Designing a minibinder against Bacillaceae adenylate kinase

How can a small helical protein cover a surface that is both greasy and charged? This site on a Bacillaceae adenylate kinase mixes aromatic and aliphatic side chains, which gain from burial, with lysines and arginines, which need water or a polar partner. All structures and binding outcomes described here are computed, not measured.

Target sequence: MKRIMVLGVSAGVGKSTFARKMGEALQLNVYHLDALYWKPGWVEASLEEFKDAQREIVKKENWIIEGNYSKTFDIRSKRADTIIYLELPRYICLYRAVKRWLMNIGKTRSDMGAECKEKLDWEFLKYIYTTYKSRKRNMKERLHTLQIYDHINEIIYLRSKYEIKSYLDSLQREKDRSFIIHS

Starting binder, 68 residues with three helices: MIDFASLTPEQRAFLSAMLRLFRRIAEGDDDDDEEDEERFIAAAERAAKSGSPEDLQALYDLLEALDQ

This is the structural model for those sequences.
Amino acid sequence: MKRIMVLGVSAGVGKSTFARKMGEALQLNVYHLDALYWKPGWVEASLEEFKDAQREIVKKENWIIEGNYSKTFDIRSKRADTIIYLELPRYICLYRAVKRWLMNIGKTRSDMGAECKEKLDWEFLKYIYTTYKSRKRNMKERLHTLQIYDHINEIIYLRSKYEIKSYLDSLQREKDRSFIIHS
Amino acid sequence: MIDFASLTPEQRAFLSAMLRLFRRIAEGDDDDDEEDEERFIAAAERAAKSGSPEDLQALYDLLEALDQ
């Protein structure tokens, strides 16, 4: 596998961490769509700027791109040979939102900062709750459609923390065997 | 270890609101992690009631364990 899309059911599923670990194991460059979408100062890139940045990356022979961003999905899927989809139950995503809130109150001493973060965390939790089922359904339909295309060699579904960990461990074992063979 | 302070009234209200939302999820979904949900709700209720650093640490430790 050389050109890999990493997708997730929801924010907080761990796409970025998974992609980074996968890139370390496979020695591939990892690109985070959020880093292309958000310019300095929380300014959104235009749709064309965002597309053009992805077009330059997918021309490369090897890459890992993590992120969903459905409006630009086709730019990545036309060149990908592997798709990895991460899915965790909605309640796990919500537990992670509570944990994130606890970490913020443990670190902040600013009243204005704490109030702003509390509002953002509430809206984020509502967003996860209200959109999870539709996002899960829409992704399933999209991946099903892609299965009929010959250029995608593999679609990998990882639907538990155990499956995610086991998959990453298997990649690390293959890297270690490759090192032994070459040394 | 996070060094928690006691919750403010606003923080207690926020945690209580999250718990009400989470209870509606549990009632409306057919998800099957009933025991973990009960543990979460109990720990979060204790933290909301007391606001104490000890109960906040216990809630955080539970969420770390559930995230494993």

Every edit is to the binder, and each mutant is made from, and compared with, the best design so far.

1. What does Ala17Glu + Leu63Met do? Ala17 in helix 1 touches target Trp122, and Leu63 in helix 3 rests on target Tyr95, Val98 and Lys99. Result: Predicted affinity decreases, and the starting design stays. The mutant has no reliable pose, so its contacts are unknown. A charge beside the tryptophan or the loss of leucine's shape could be responsible.

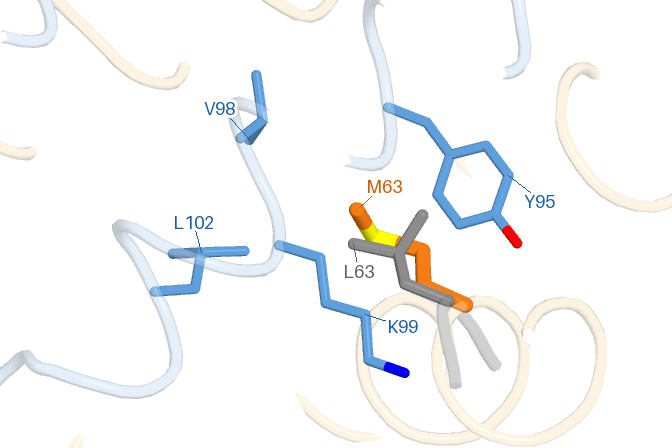
Leu63Met beside target Tyr95, Val98, Lys99 and Leu102, with the old side chain gray, the new one orange and target residues blue. In every panel, a dashed line is a polar contact in that particular model; some don't hold up in repeat predictions, and the text doesn't count them.

2. How does Leu7Ala + Met18Gln + Phe40Ile fare? Loop residue Leu7 grazes target Trp101 and Ile105, Met18 in helix 1 meets target Val98, Trp122 and Leu125, and Phe40 in helix 2 covers target Tyr95 and Val98. Result: Predicted binding is stronger, and all three edits are kept. The pose shifts, with Ala7 on target Trp101, Gln18 on Trp122, and Ile40 reaching Tyr91 and Leu94 as well. Smaller side chains may let the helices settle differently, though no single edit can be credited.

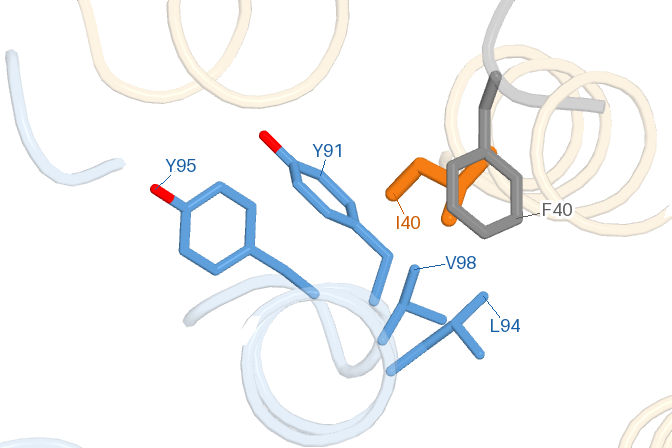
Phe40Ile with target Tyr91, Leu94, Tyr95 and Val98.

3. What follows from Leu21Ile + Tyr60Asn + Glu64Gln? Leu21 in helix 1 touches target Lys126. In helix 3, Tyr60 lies on target Leu102 and Met103, and Glu64 pairs with target Lys99. Result: The calculation strongly disfavors this mutant, which is dropped. No dependable pose emerges. Removing both hydrophobic cover and a charge from helix 3 is a plausible cause.

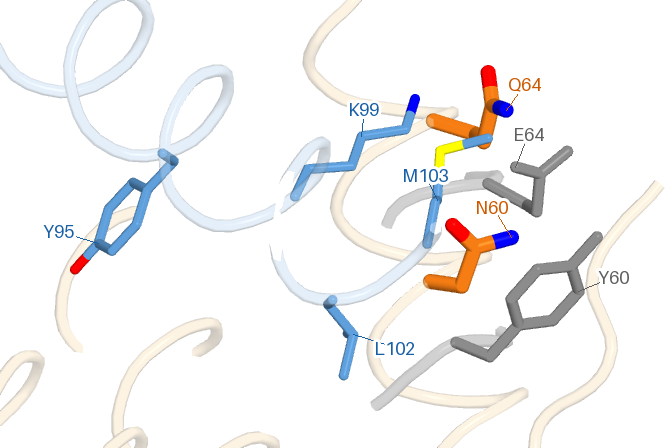
Tyr60Asn and Glu64Gln near target Tyr95, Lys99, Leu102 and Met103.

4. What about Asp33Thr + Glu37Val? Loop residue Asp33 barely reaches target Pro89. Glu37 in helix 2 touches target Tyr91, forms a salt bridge with Arg90 and hydrogen-bonds to Tyr129. Result: Predicted affinity increases, making this the best design so far. In a shifted pose both new residues lie against target Tyr91, and binder Phe14 regains target Trp101 and Asp121. Covering the tyrosine ring may be worth more than the lost polar bonds.

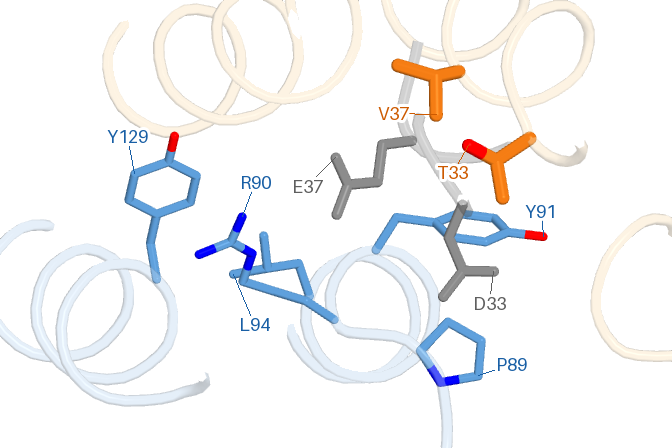
Glu37Val and Asp33Thr with target Pro89, Arg90, Tyr91, Leu94 and Tyr129.

5. How does the complex respond to Ile2Pro + Leu21Ile + Ile25Ala? Ile2, in the opening loop, touches target Met103 and Gly106. In helix 1, Leu21 meets target Trp122, Leu125 and Tyr129, and Ile25 meets target Tyr91 and Tyr129. Result: The modelled interface deteriorates, so the edits are discarded. Pro2 keeps the same partners and Ile21 trades target Leu125 for Leu94, but Ala25 and binder Thr33 both lose target Tyr91. Uncovering that ring probably contributes.

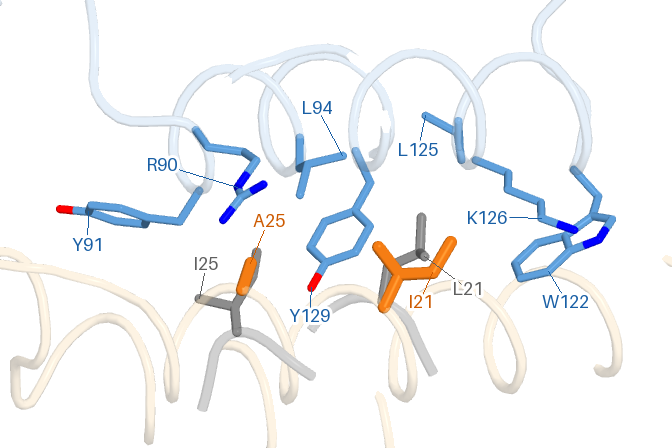
Leu21Ile and Ile25Ala among target Tyr91, Leu94, Trp122, Leu125 and Tyr129.

6. What happens with Gln11Leu + Phe22Tyr, both in helix 1? Gln11 lies against target Trp101 and Ile105, and Phe22 against target Tyr91, Leu94 and Tyr95. Result: Predicted binding is weaker, and neither edit is kept. Tyr22 hydrogen-bonds to the backbone of target Tyr95 but leaves Tyr91, while Leu11 retains only target Trp101. Binder Phe4, Phe14 and Leu15 also lose contacts. The new bond apparently cannot repay the looser packing.

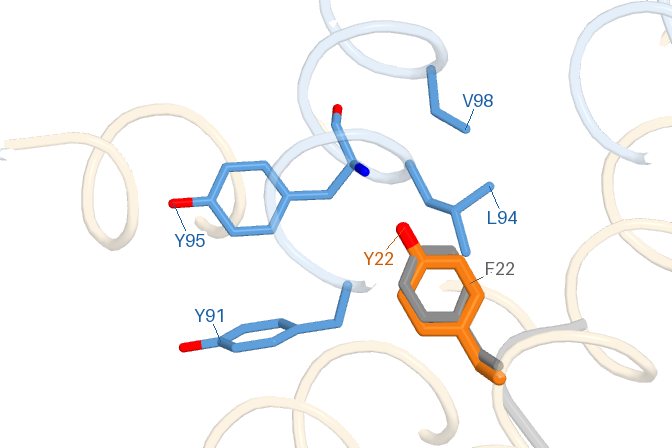
Phe22Tyr with target Tyr91, Leu94, Tyr95 and Val98.

7. What is the effect of Thr33Leu + Gln68Trp? Thr33 touches target Tyr91, and Gln68, the last residue, brushes target Lys161. Result: Predicted affinity decreases sharply, and the pair is rejected. With no trustworthy pose, contacts cannot explain the drop. Larger hydrophobic groups may simply lack a pocket at these edges.

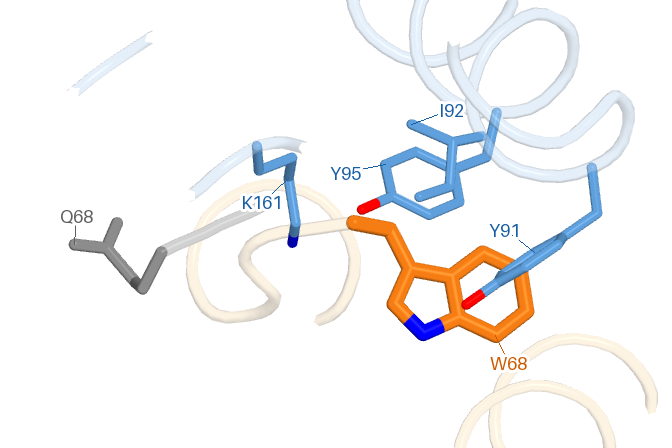
Gln68Trp, overlaid on the earlier design's pose, near target Tyr91, Ile92, Tyr95 and Lys161.

8. How does Thr33Ile + Leu66Tyr compare? Thr33 again starts on target Tyr91. Leu66 in helix 3 presses on target Tyr95 and makes backbone hydrogen bonds to it and to Lys161. Result: The pair is predicted to destabilize the complex greatly and is dropped. Ile33 still touches target Tyr91, but Tyr66 loses the hydrogen bond to target Tyr95, and binder Asp67 leaves that ring. The bulkier residue may unseat the helix end.

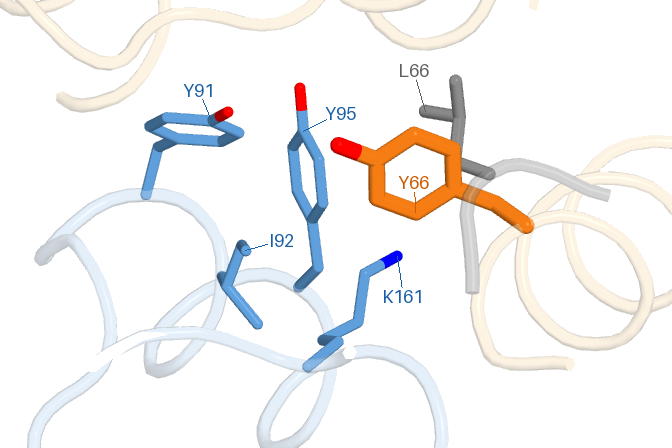
Leu66Tyr with target Tyr91, Ile92, Tyr95 and Lys161.

9. What does Ile2Thr + Phe4Pro do to the opening loop? Ile2 touches target Met103 and Gly106, and Phe4 covers target Leu102, Ile105 and Gly106. Result: Predicted binding is much weaker, so the old loop stays. Neither new residue holds a steady contact with the target. The two hydrophobic side chains likely serve together as an anchor.

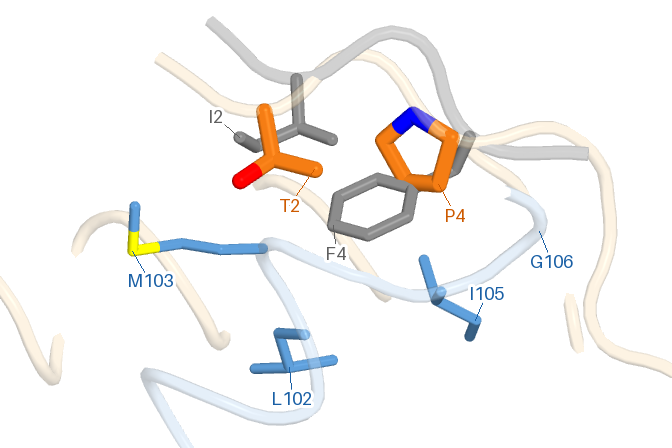
Phe4Pro and Ile2Thr near target Leu102, Met103, Ile105 and Gly106.

10. What comes of Leu19Ala + Tyr60Leu? Leu19 in helix 1 has no lasting target contact, while Tyr60 spans target Lys99, Leu102 and Met103. Result: The calculation favors the mutant, and both edits carry forward. Ala19 stays off the target, and Leu60 keeps target Lys99 and Leu102. Binder Gln68 gains a backbone hydrogen bond to target Lys161, while binder Glu64 loses its salt bridge. Leucine seems sufficient for this patch, but the contacts do not clearly explain the gain.

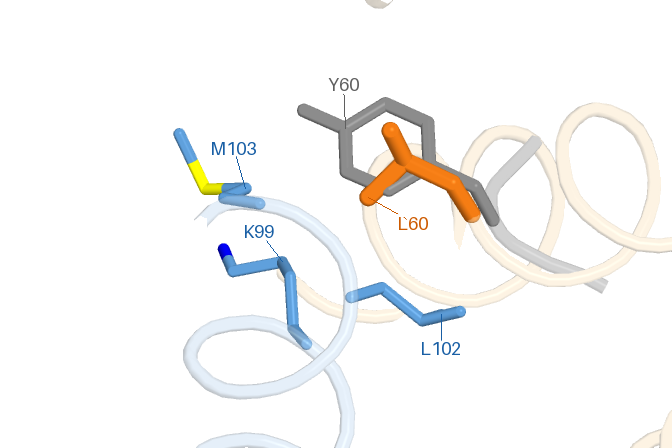
Tyr60Leu with target Lys99, Leu102 and Met103.

11. How does Leu21Asp + Thr33Ile + Leu63Glu fare? Leu21 meets target Trp122, Leu125 and Tyr129, Thr33 touches target Tyr91, and Leu63 meets target Tyr95, Val98 and Lys99. Result: Predicted affinity decreases, and the edits are set aside. The pose shifts and Ile33 loses contact. Asp21 pairs with target Lys126 but sits near the like charge of Glu123, while Glu63 bridges to target Lys99 and Lys161 but leaves Val98. Exposed salt bridges probably substitute poorly for buried leucines.

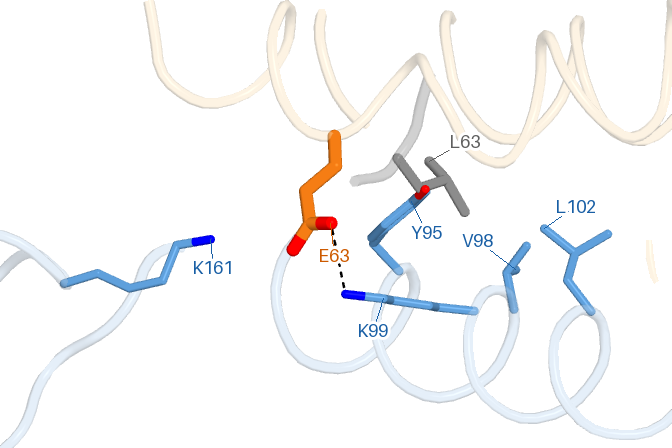
Leu63Glu with target Tyr95, Val98, Lys99, Leu102 and Lys161.

12. What about Ala17Gly + Thr33Asp, which restores the original residue 33? Ala17 touches target Trp122, and Thr33 touches target Tyr91. Result: The modelled interface improves, giving a new best design so far. Both new residues only graze those partners, but binder Asp30 now pairs with target Arg90 and binder Asp32 lies on target Tyr91. The acidic loop may sit better, or glycine may leave the tryptophan more room.

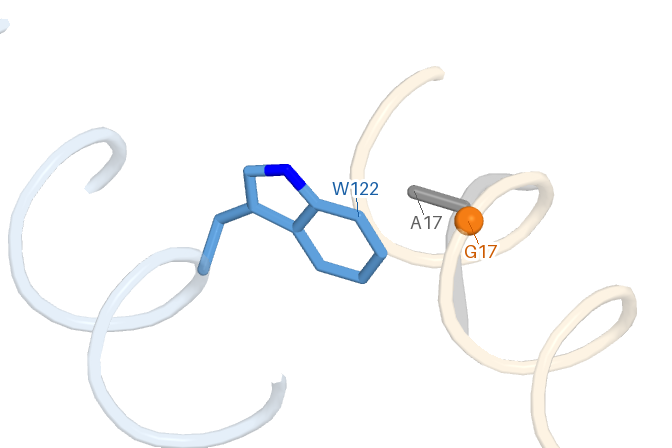
Ala17Gly beside target Trp122.

13. What follows from Asp30Gln + Leu66Asp? Asp30 holds the salt bridge to target Arg90, and Leu66 contacts target Tyr95 and Lys161. Result: The modelled interface deteriorates markedly, and neither edit survives. Gln30 loses contact, though binder Asp29 takes over target Arg90. Asp66 gains a salt bridge to target Lys161 but, like Tyr66, loses the hydrogen bond to target Tyr95. Leucine's fit at the helix end may matter more than an added charge.

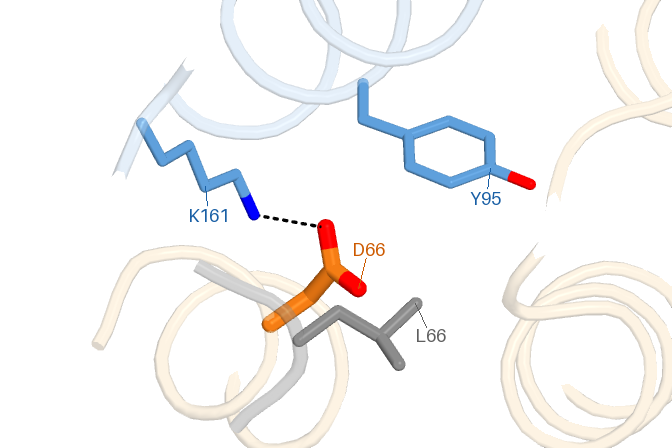
Leu66Asp with target Tyr95 and Lys161.

14. What is the effect of Leu15Ile + Glu64Asp? Leu15 in helix 1 rests on target Trp101, and Glu64 now only brushes target Lys99 and Met103. Result: This mutant is disfavored by the calculation and is not kept. Ile15 still touches target Trp101, and Asp64 forms a salt bridge with target Lys99, so these contacts do not explain the loss. Both replacements are poorer helix formers, which might matter.

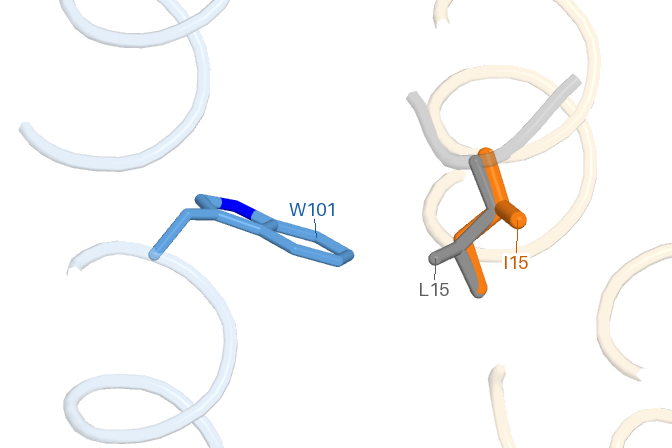
Leu15Ile beside target Trp101.

15. How does the complex respond to Gln18Ile + Arg24Tyr + Leu63Gln? In helix 1, Gln18 touches target Val98 and Leu125, and Arg24 lies on target Tyr129. Leu63 meets target Tyr95, Val98 and Lys99. Result: The edits are predicted to destabilize the complex and are dropped. Tyr24 keeps its partner, but Ile18 loses target Leu125. Gln63 gains a backbone hydrogen bond to target Tyr95 while binder Leu66 loses its own. Like Glu63, it also leaves target Val98, suggesting that leucine fills this spot better.

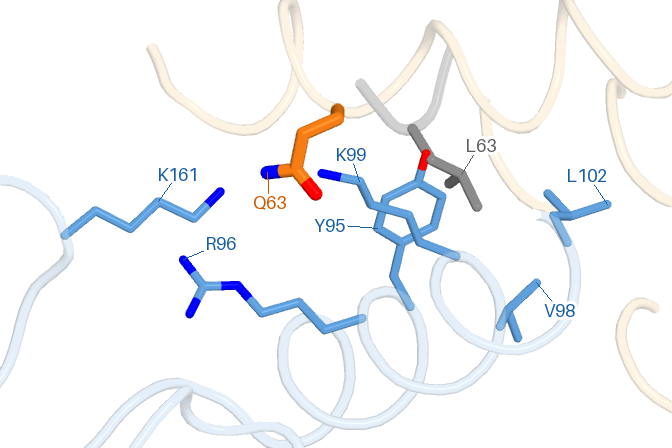
Leu63Gln among target Tyr95, Arg96, Val98, Lys99, Leu102 and Lys161.

16. What happens with Gly17Asp + Asp30Gly? Gly17 grazes target Trp122, and Asp30 pairs with target Arg90. Result: Predicted binding is weaker, so the edits are discarded. Asp17 presses on target Trp122, Gly30 loses contact, and binder Asp29 again takes over target Arg90. Binder Leu21 also leaves target Leu125. An acid against the ring may be costly, as with Glu17, though neither is tested alone.

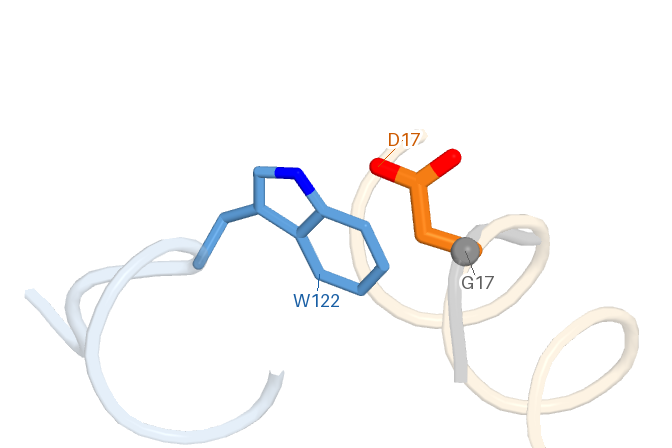
Gly17Asp beside target Trp122.

The best design overall is mutant 12, with a confidently modelled interface and much stronger predicted binding than the start. It carries Leu7Ala + Ala17Gly + Met18Gln + Leu19Ala + Glu37Val + Phe40Ile + Tyr60Leu, with position 33 back at aspartate.

Final sequence: MIDFASATPEQRAFLSGQARLFRRIAEGDDDDDEEDVERIIAAAERAAKSGSPEDLQALLDLLEALDQ

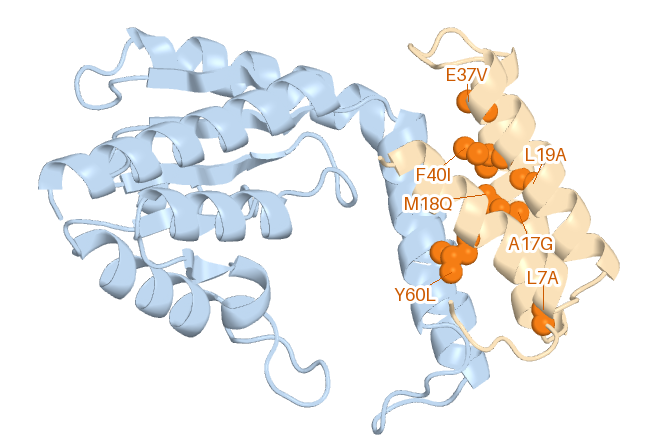
The final complex, with the target pale blue, the binder pale orange and side chains that differ from the start as orange spheres.

What does this target want from a binder? The predictions favor broad hydrophobic cover. Binder Ile2 and Phe4 hold the patch at target Leu102, Met103 and Ile105. Binder Phe14, Leu15 and Leu21 cover target Trp101, Trp122 and Leu125, with Gln18 alongside. Binder Phe22, Ile25, Val37 and Ile40 gather around target Tyr91 and Tyr95, and leucines at binder positions 59, 60, 63 and 66 line the target surface from Tyr95 to Met103.

Acids are favored at the rim, where binder Asp29 meets target Lys133, binder Asp30 meets target Arg90, and binder Asp67 meets target Arg96 and Lys99. Binder position 17 appears to suit a tiny side chain.

The predictions argue against trading packed leucines for polar or charged residues, stripping the opening loop of its hydrophobic groups, placing acids against target Trp122, and adding hydrophobic bulk at binder positions 33, 66 and 68. Because every mutant combines edits, these position-by-position preferences remain inferences.